Centromere protein X, from Caenorhabditis, poses a mixed chemical problem. Its helices offer a greasy surface built from residues such as Met13, Leu34, Leu37, Leu41, Ile70 and Phe77, and around it stand charged residues: Lys6, Arg18, Arg19, Lys21, Lys63 and Lys67, with Glu44 as a negative exception. A binder has to cover the grease and still answer the charges. The one here is an 84-residue minibinder, mostly helical. Nobody has measured its binding: the structures and the effects below are all computed by a structure prediction model.

Target sequence: MVMHIKQSTVRSMLIVARRGKKRLNLDPDALAVLTALINLLAQESVARAAQSAANTGSRHVTKEHLKRVIAQLMLDFAI

Starting binder, the first working design: EITALQKALKEVEDYSKKNDPELLEDAKGVVKVFLYYLYAKLIGEDEDSELAKEARAMSKELSAEAKKNDDDDDDLKAFIKMFN

### Mutant 1: I43V, E61D, D73S, F79Y

Q: What consequence do I43V, E61D, D73S and F79Y have for the binding of the binder to the target?

A: None is predicted; binding is about the same, and the working design stays as it is. Binder Asp73, in a loop, forms a salt bridge with target Lys6 and hydrogen bonds with Ser8 and Thr9. Ser73 keeps only the bond to Ser8. Val43 still packs on Lys63 and Leu66, Asp61 still packs on Val16, and Tyr79 now packs on Met13. Perhaps Asp75 compensates, since it gains a hydrogen bond to the backbone of Lys6.

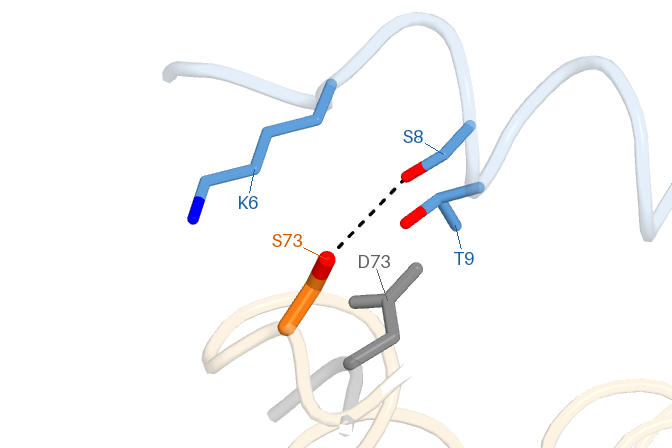
D73S, with the old side chain in gray, the new one in orange and target residues Lys6, Ser8 and Thr9 in blue. In every panel, a dashed line is a polar contact in that particular model; the description keeps to bonds found in a majority of the models.

### Mutant 2: L5I, V30Y

Q: Does the L5I, V30Y variant hold on to the target more tightly?

A: Seemingly yes, by prediction, and both changes enter the working design. On helix 1, Ile5 keeps Leu41, Glu44 and Phe77 but gives up Leu40. On helix 2, Val30 touches Met13 and Leu14, whereas Tyr30 also reaches Val10, Leu34, Leu37 and Ile38 and hydrogen-bonds to the backbone of Leu34. The larger aromatic side chain probably covers more grease, but the two changes come together and their shares can't be separated.

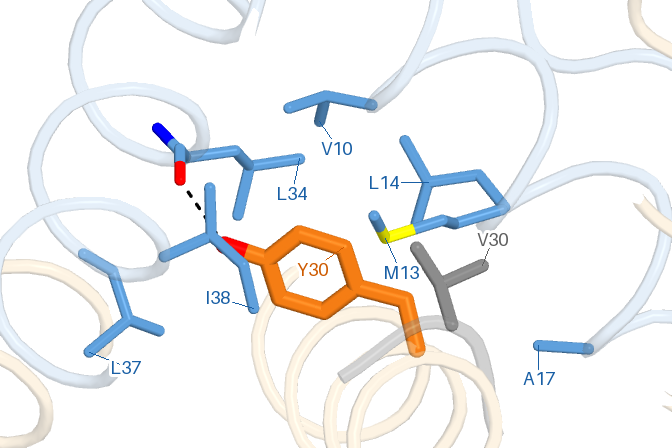
V30Y beside target residues Met13, Leu14, Leu34 and Ile38.

### Mutant 3: L38Q, F83L

Q: I'd be much obliged if you could tell me whether L38Q with F83L improves the affinity of this binder for the target.

A: No, predicted affinity drops, and by a large margin, so neither change is kept. Leu38, on helix 2, packs on target Ile70; Gln38 only grazes Ala42, Ser45 and Leu66. Phe83, near the binder's end, sits among Val46, Val61, Thr62, Lys63 and Leu66, and its backbone bonds to that of Lys63. Leu83 loses all of this. A polar Gln is likely a poor match for greasy neighbors, though this pair can't show which change costs more.

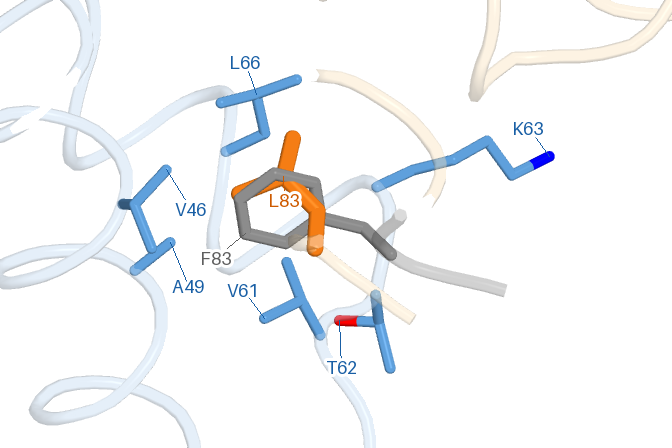
F83L, with target residues Val46, Val61, Thr62, Lys63 and Leu66.

### Mutant 4: V31L, K32L

Q: Is the V31L, K32L variant predicted to bind the target more strongly?

A: No, it appears to bind far more weakly, and the working design is unchanged. Both residues lie on helix 2. Val31 packs on Leu41, and Leu31 adds Leu37 and Ile79. Lys32 packs on Ile79, but Leu32 finds no lasting contact. Elsewhere, Asp75 loses its salt bridge with target Lys6, which may be part of the cost.

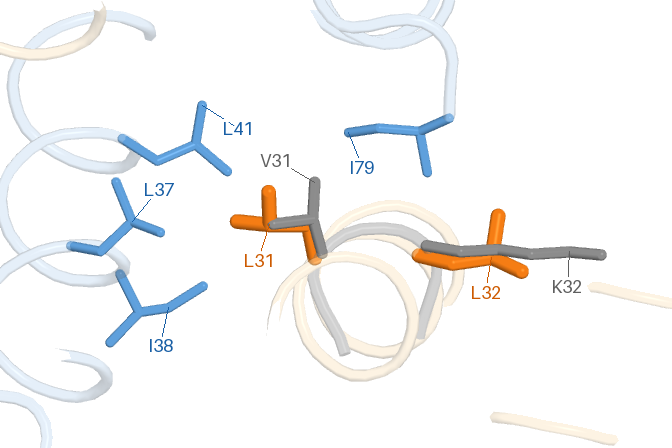
V31L and K32L near target residues Leu37, Leu41 and Ile79.

### Mutant 5: F83V

Q: Does F83V strengthen how the binder holds onto the target?

A: No, predicted binding gets much weaker, and Phe83 remains. In the working design it packs on Val46, Val61, Thr62, Lys63 and Leu66, with a backbone hydrogen bond to Lys63. Val83 keeps none of these. This change stands alone, so the loss belongs to this position. Val is probably too small to replace the aromatic ring.

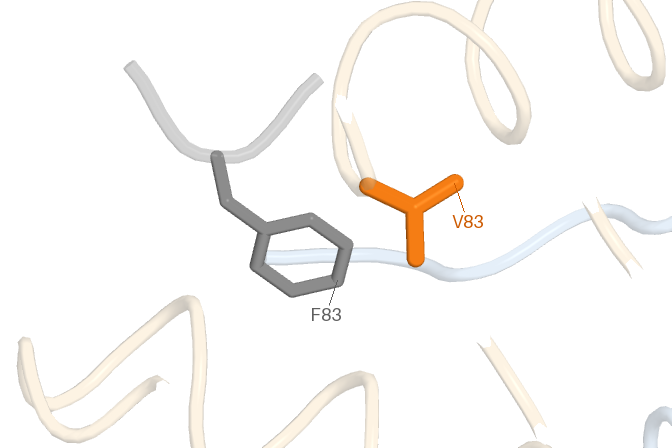
F83V, with the old binder laid onto the new pose.

### Mutant 6: K32V, E61W, F79W, I80D

Q: Should K32V, E61W, F79W and I80D go into the affinity-maturation round?

A: No; together they are predicted to undermine binding badly, and none is adopted. Val32 merely grazes Met74 and Ile79. Glu61, on helix 3, packs on Val16 and pairs with Arg19; Trp61 touches both but has no charge to pair. Phe79, on helix 4, leaves Met3, Ala42 and Val46, and Trp79 packs on Ile5, Thr9 and Met13 instead. Ile80 grazes Lys63, while Asp80 has no stable contact. The lost charge pair may contribute, but four changes are entangled here.

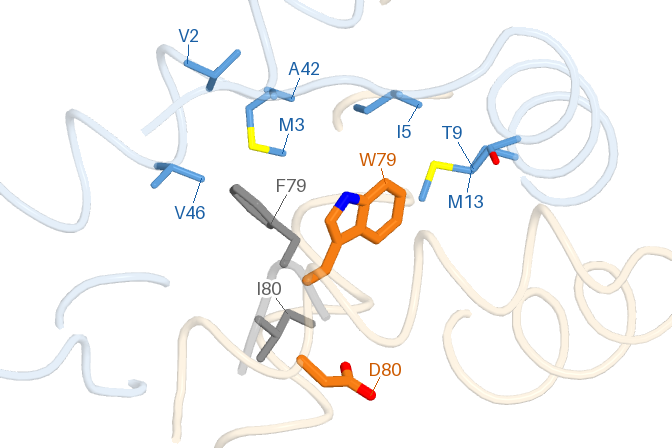
F79W and I80D, with target residues Met3, Ile5, Thr9, Met13, Ala42 and Val46.

### Mutant 7: V12M, K32R, L38F, Y39W

Q: What consequence do V12M, K32R, L38F and Y39W have for the binding of the binder to the target?

A: Binding is predicted to become much weaker, and the working design holds its place. Met12 keeps Val33 and Leu34 but loses Leu37. Arg32 trades Ile79 for Met74. Phe38 gives up Ile70 and only grazes Val46. Tyr39 packs on Lys67, Ile70 and Met74; Trp39 keeps Ile70, picks up Val46, Ala49 and Leu66, and hydrogen-bonds to Ser45. The whole pose shifts, perhaps because the bulkier side chains need more room.

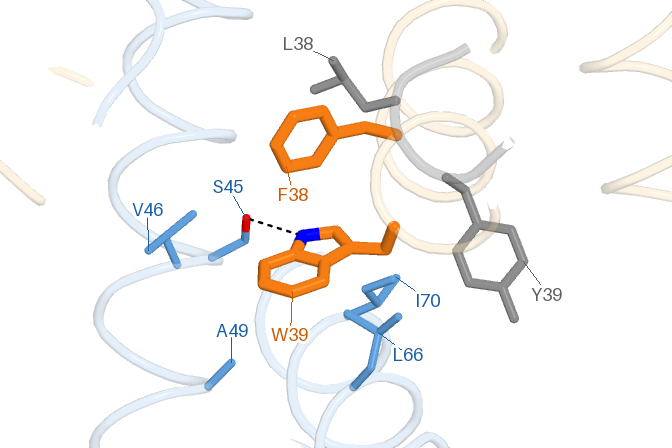
Y39W and L38F near target residues Ser45, Val46, Ala49, Leu66 and Ile70, with the old binder laid onto the new pose.

### Mutant 8: I5S, V12I, F34L, L42T

Q: Does the I5S, V12I, F34L, L42T variant hold on to the target more tightly?

A: Seemingly not; its predicted grip loosens greatly, and all four changes are dropped. Ser5 keeps Phe77 but loses Leu41 and Glu44. Ile12 exchanges Leu37 for Ala30. Phe34 packs on Ile5, Met13, Ile38, Leu41 and Ala42, and Leu34 loses the last two. Leu42 leaves Lys63, Leu66 and Lys67, and Thr42 lands on Met1. Smaller or more polar side chains probably cover the grease less well, though no single change can be blamed.

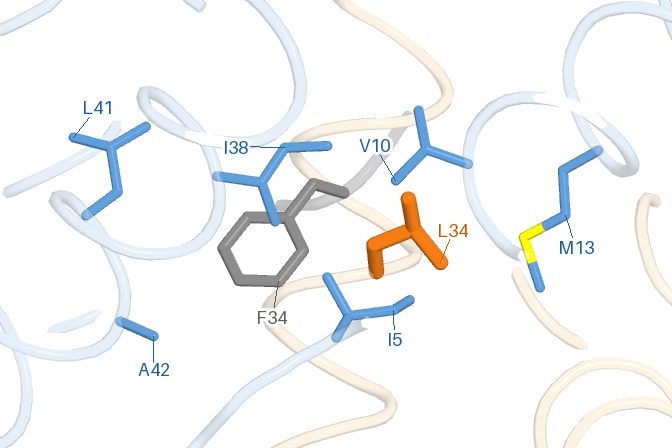
F34L, with target residues Ile5, Met13, Ile38, Leu41 and Ala42.

### Mutant 9: K32W

Q: I'd be much obliged if you could tell me whether K32W improves the affinity of this binder for the target.

A: No, predicted affinity drops sharply, and Lys32 stays. Lys32 packs on Ile79; Trp32 packs there and on Met74 too. More contact at this spot does not help. Elsewhere Glu22 loses its salt bridge with target Arg18, and Leu35 loses Ile70, but the contacts don't fully explain so large a fall.

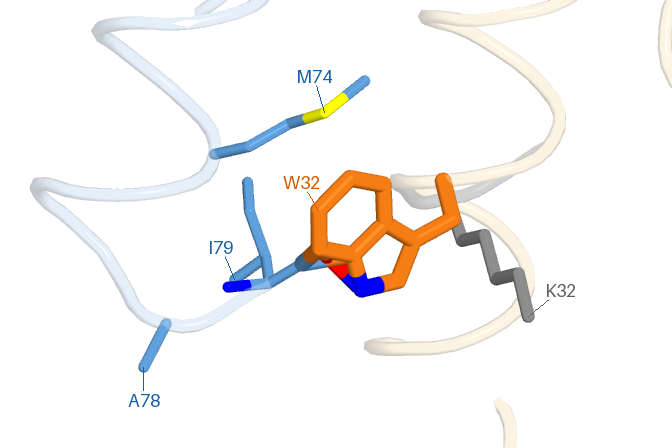
K32W beside target residues Met74, Ala78 and Ile79.

### Mutant 10: L38F

Q: Is the L38F variant predicted to bind the target more strongly?

A: No, it appears to bind far more weakly, and Leu38 is retained. Here the change is tested alone. Leu38 packs on Ile70, while Phe38 turns to Val46. The pose shifts, and Tyr30 loses its hydrogen bond to the backbone of target Leu34. The larger ring probably doesn't fit where Leu sits.

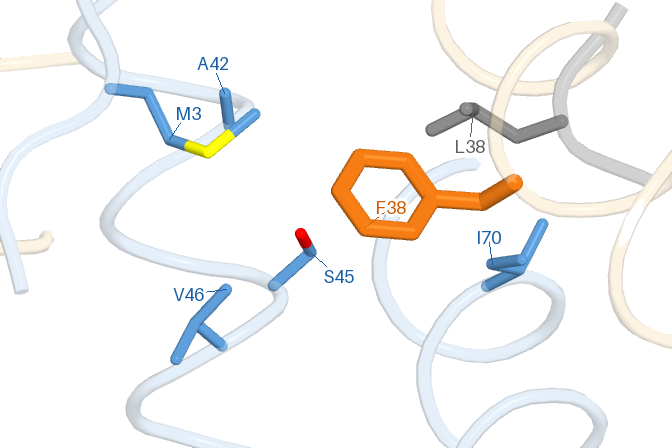
L38F, with target residues Val46 and Ile70 among those drawn.

### Mutant 11: V33L

Q: Does V33L strengthen how the binder holds onto the target?

A: No, predicted binding gets much weaker, so Val33 stays. This helix 2 residue packs on Met13, Val16 and Ala17, and Leu33 loses Ala17. Nearby, Tyr30 loses both Leu37 and its hydrogen bond to the backbone of Leu34. These losses may explain part of the drop.

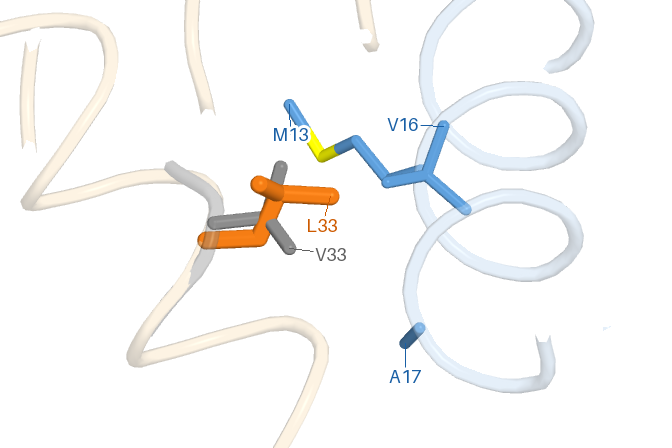
V33L against target residues Met13, Val16 and Ala17.

### Mutant 12: K32R, Y36G, E61M, D72E

Q: Should K32R, Y36G, E61M and D72E go into the affinity-maturation round?

A: No; the prediction is a large loss of binding, and the working design carries on without them. Tyr36 packs on Met74 and Ile79, but Gly36, with no side chain to offer, just grazes Met74. Arg32 only brushes Phe77, Ala78 and Ile79. Met61 keeps Val16 but can't pair with Arg19. Glu72 still grazes Lys6 but no longer Thr9. Losing the Tyr side chain is a likely contributor, not a proven one.

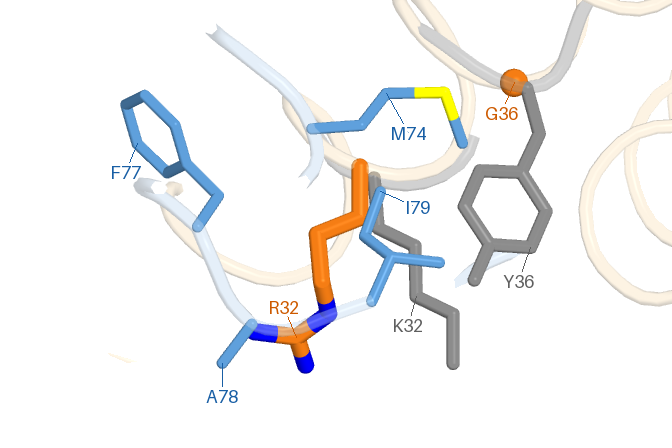
K32R and Y36G near target residues Met74, Phe77, Ala78 and Ile79.

### Mutant 13: D20L, L42Y

Q: What consequence do D20L and L42Y have for the binding of the binder to the target?

A: Binding is predicted to become far weaker, and neither change is carried on. Asp20 grazes Leu26; Leu20 grazes Leu24 and Asn25. Tyr42 keeps Lys63 and Leu66 but loses Lys67. Its neighbors suffer too: Leu35 loses Ile70 and Tyr39 loses Lys67. The bulkier Tyr may disturb them, but the pair leaves this open.

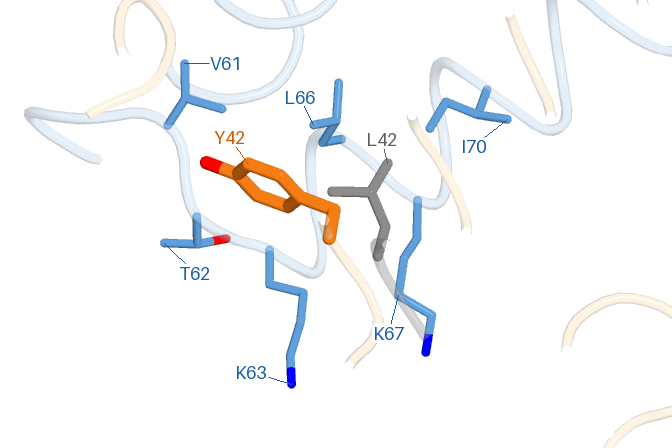
L42Y, with target residues Lys63, Leu66, Lys67 and Ile70.

### Mutant 14: L23F

Q: Does the L23F variant hold on to the target more tightly?

A: Seemingly yes, by prediction, and Phe23 joins the working design. Leu23, on helix 2, packs on Ala30 and Leu34. Phe23 instead packs on Leu14, Arg18, Leu24 and Leu26. The change is made alone, so the gain is its own; a larger aromatic surface is the likely reason. Gln6 also gains a hydrogen bond to the backbone of target Asp76.

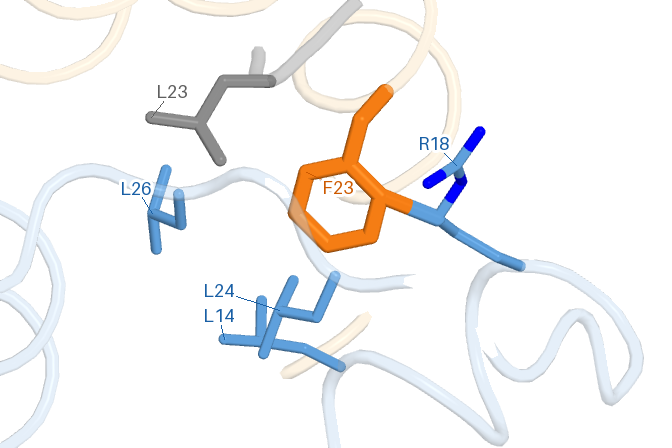
L23F near target residues Leu14, Arg18, Leu24 and Leu26, with the old binder laid onto the new pose.

### Mutant 15: Q6E, A8E, L9M, Y30V

Q: I'd be much obliged if you could tell me whether Q6E, A8E, L9M and Y30V improve the affinity of this binder for the target.

A: No, predicted affinity drops, and the working design remains. Glu6 keeps Phe77 but loses the hydrogen bond to Asp76. Glu8 adds Val33 and Ala36 to Leu37, and Met9 stays on Leu37. Val30 keeps Met13 and Leu14 but loses Val10, Leu34 and Ile38. Placing two new negative charges by a greasy surface is a plausible cost, but the blame can't be divided.

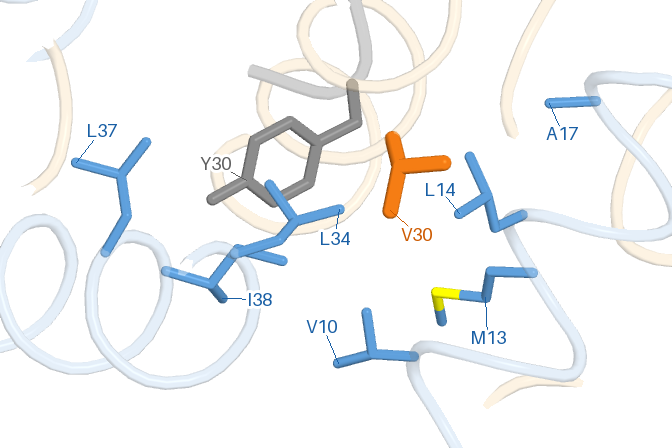
Y30V, with target residues Val10, Met13, Leu14, Leu34 and Ile38.

### Mutant 16: V31A

Q: Is the V31A variant predicted to bind the target more strongly?

A: No, it appears to bind far more weakly, and Val31 stays. Val31 packs on Phe77, while Ala31 barely reaches Ile38. Gln6 also loses its contacts with Asp76 and Phe77. Ala is probably too small to fill the space.

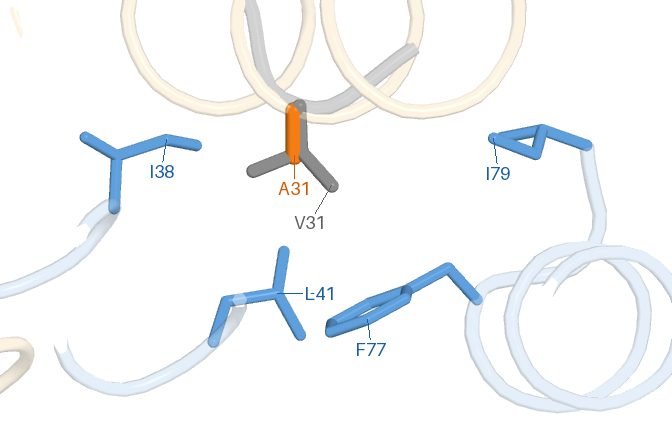
V31A beside target residues Ile38, Leu41, Phe77 and Ile79.

### Mutant 17: E1Y, F34D, Y39F, L62I

Q: Does the set E1Y, F34D, Y39F and L62I strengthen how the binder holds onto the target?

A: No, predicted binding gets much weaker, and the set is left out. Tyr1 grazes Glu44, as Glu1 does. Asp34 keeps Met13 and Ile38 but loses Ile5, Leu41 and Ala42. Phe39 keeps Ile70 and trades Lys67 and Met74 for Ser45 and Leu66. Ile62 swaps Ser12 for Val16. A negative charge at position 34, amid greasy residues, is a likely contributor.

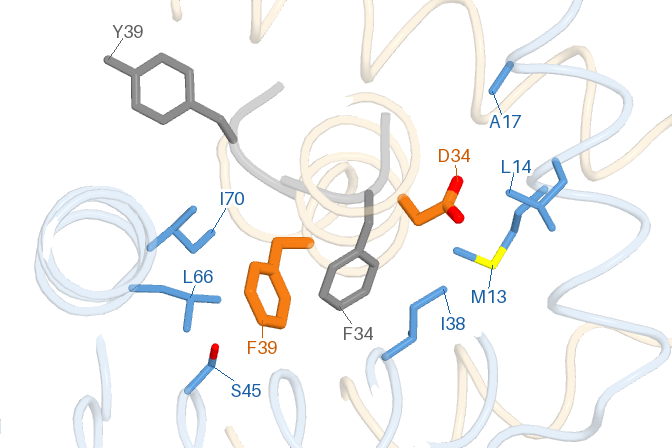
F34D and Y39F, with target residues Met13, Ile38, Ser45, Leu66 and Ile70.

### Mutant 18: Y30V, I43S, D73L, N84S

Q: Should Y30V, I43S, D73L and N84S go into the affinity-maturation round?

A: Yes; together they are predicted to improve binding, and all four enter the working design. Val30 keeps Met13, Leu14 and Ile38 but gives up Val10, Leu34 and the backbone bond. Ser43 only grazes Lys67, where Ile43 packs. Leu73 brushes Thr9, where Asp73 has no steady contact. Ser84 gains a backbone-to-backbone hydrogen bond with Val61, which may help, but the gain belongs to the set.

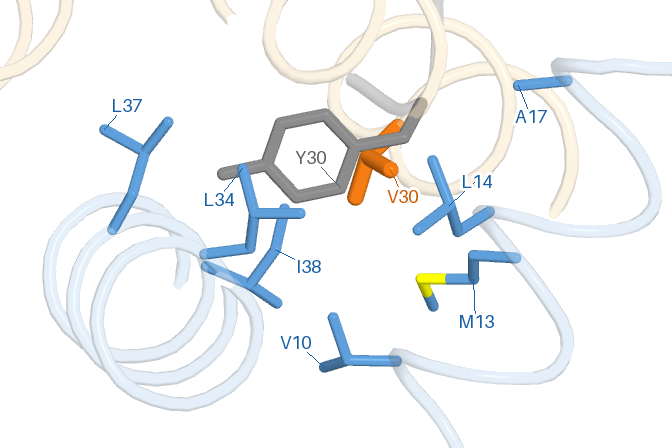
Y30V beside target residues Met13, Leu14, Leu34 and Ile38.

### Mutant 19: V33W, L51V

Q: What consequence do V33W and L51V have for the binding of the binder to the target?

A: None is predicted; binding is about the same, and the working design stands. Trp33 keeps Met13, Val16 and Ala17. On helix 3, Val51 only grazes Met74, where Leu51 packs. Tyr36 gains a hydrogen bond to the backbone of Ile79, while Phe34 loses Ile5, so small gains and losses may cancel.

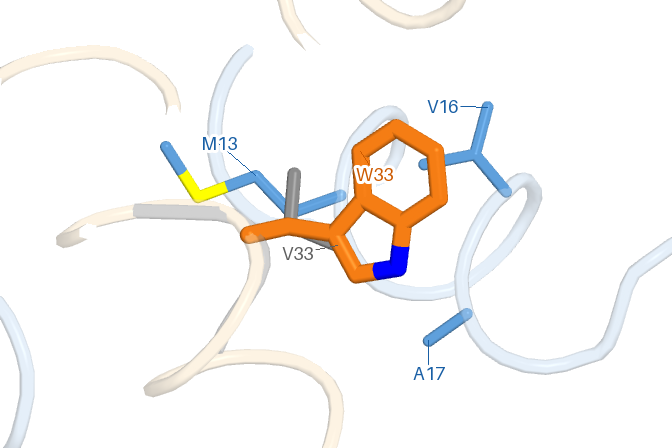
V33W against target residues Met13, Val16 and Ala17.

### The best design

The best design is the working design as mutant 18 leaves it. It differs from the start by L5I, L23F, I43S, D73L and N84S, with Val30 back in place, and is predicted to bind far more strongly than the start.

Final binder: EITAIQKALKEVEDYSKKNDPEFLEDAKGVVKVFLYYLYAKLSGEDEDSELAKEARAMSKELSAEAKKNDDDLDDLKAFIKMFS

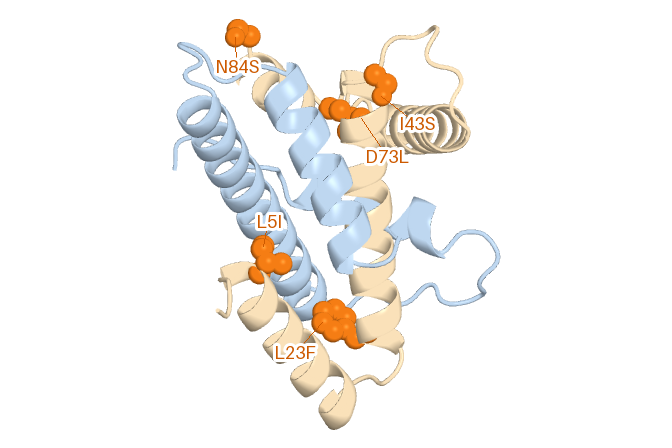
The whole final complex, with the target in pale blue, the binder in pale orange and the changed side chains as orange spheres.

### What this target wants from a binder

The predictions favor a greasy, closely fitted helix 2. Val31 and Leu38 carry much of the interface: tested alone, Ala at 31 and Phe at 38 both cost a great deal. Position 33 accepts Val, suffers with Leu, and seems to tolerate Trp, so size alone is no guide there. Phe23 is the clearest single gain. Phe83 matters just as much at the far edge, where Val fails alone and Leu fails in company.

Lys32 is best left alone: Trp fails by itself, and Leu, Val and Arg appear only in losing sets. Phe34, Tyr36, Tyr39 and Leu42 also look worth keeping, though their replacements were never tested singly. Position 30 takes Val or Tyr, depending on its company.

Around the rim, acidic side chains suit the target's basic residues. In the final model Asp26 pairs with Arg18, Glu25 with Lys21, Glu47 with Lys67, Asp71 with Lys6, and Glu61 and Glu65 with Arg19. Not every such pair is essential, since Asp73 can be replaced. What the predictions advise against is shrinking the greasy contacts, putting polar or charged groups among them, or assuming that a bigger side chain with more contacts must bind better.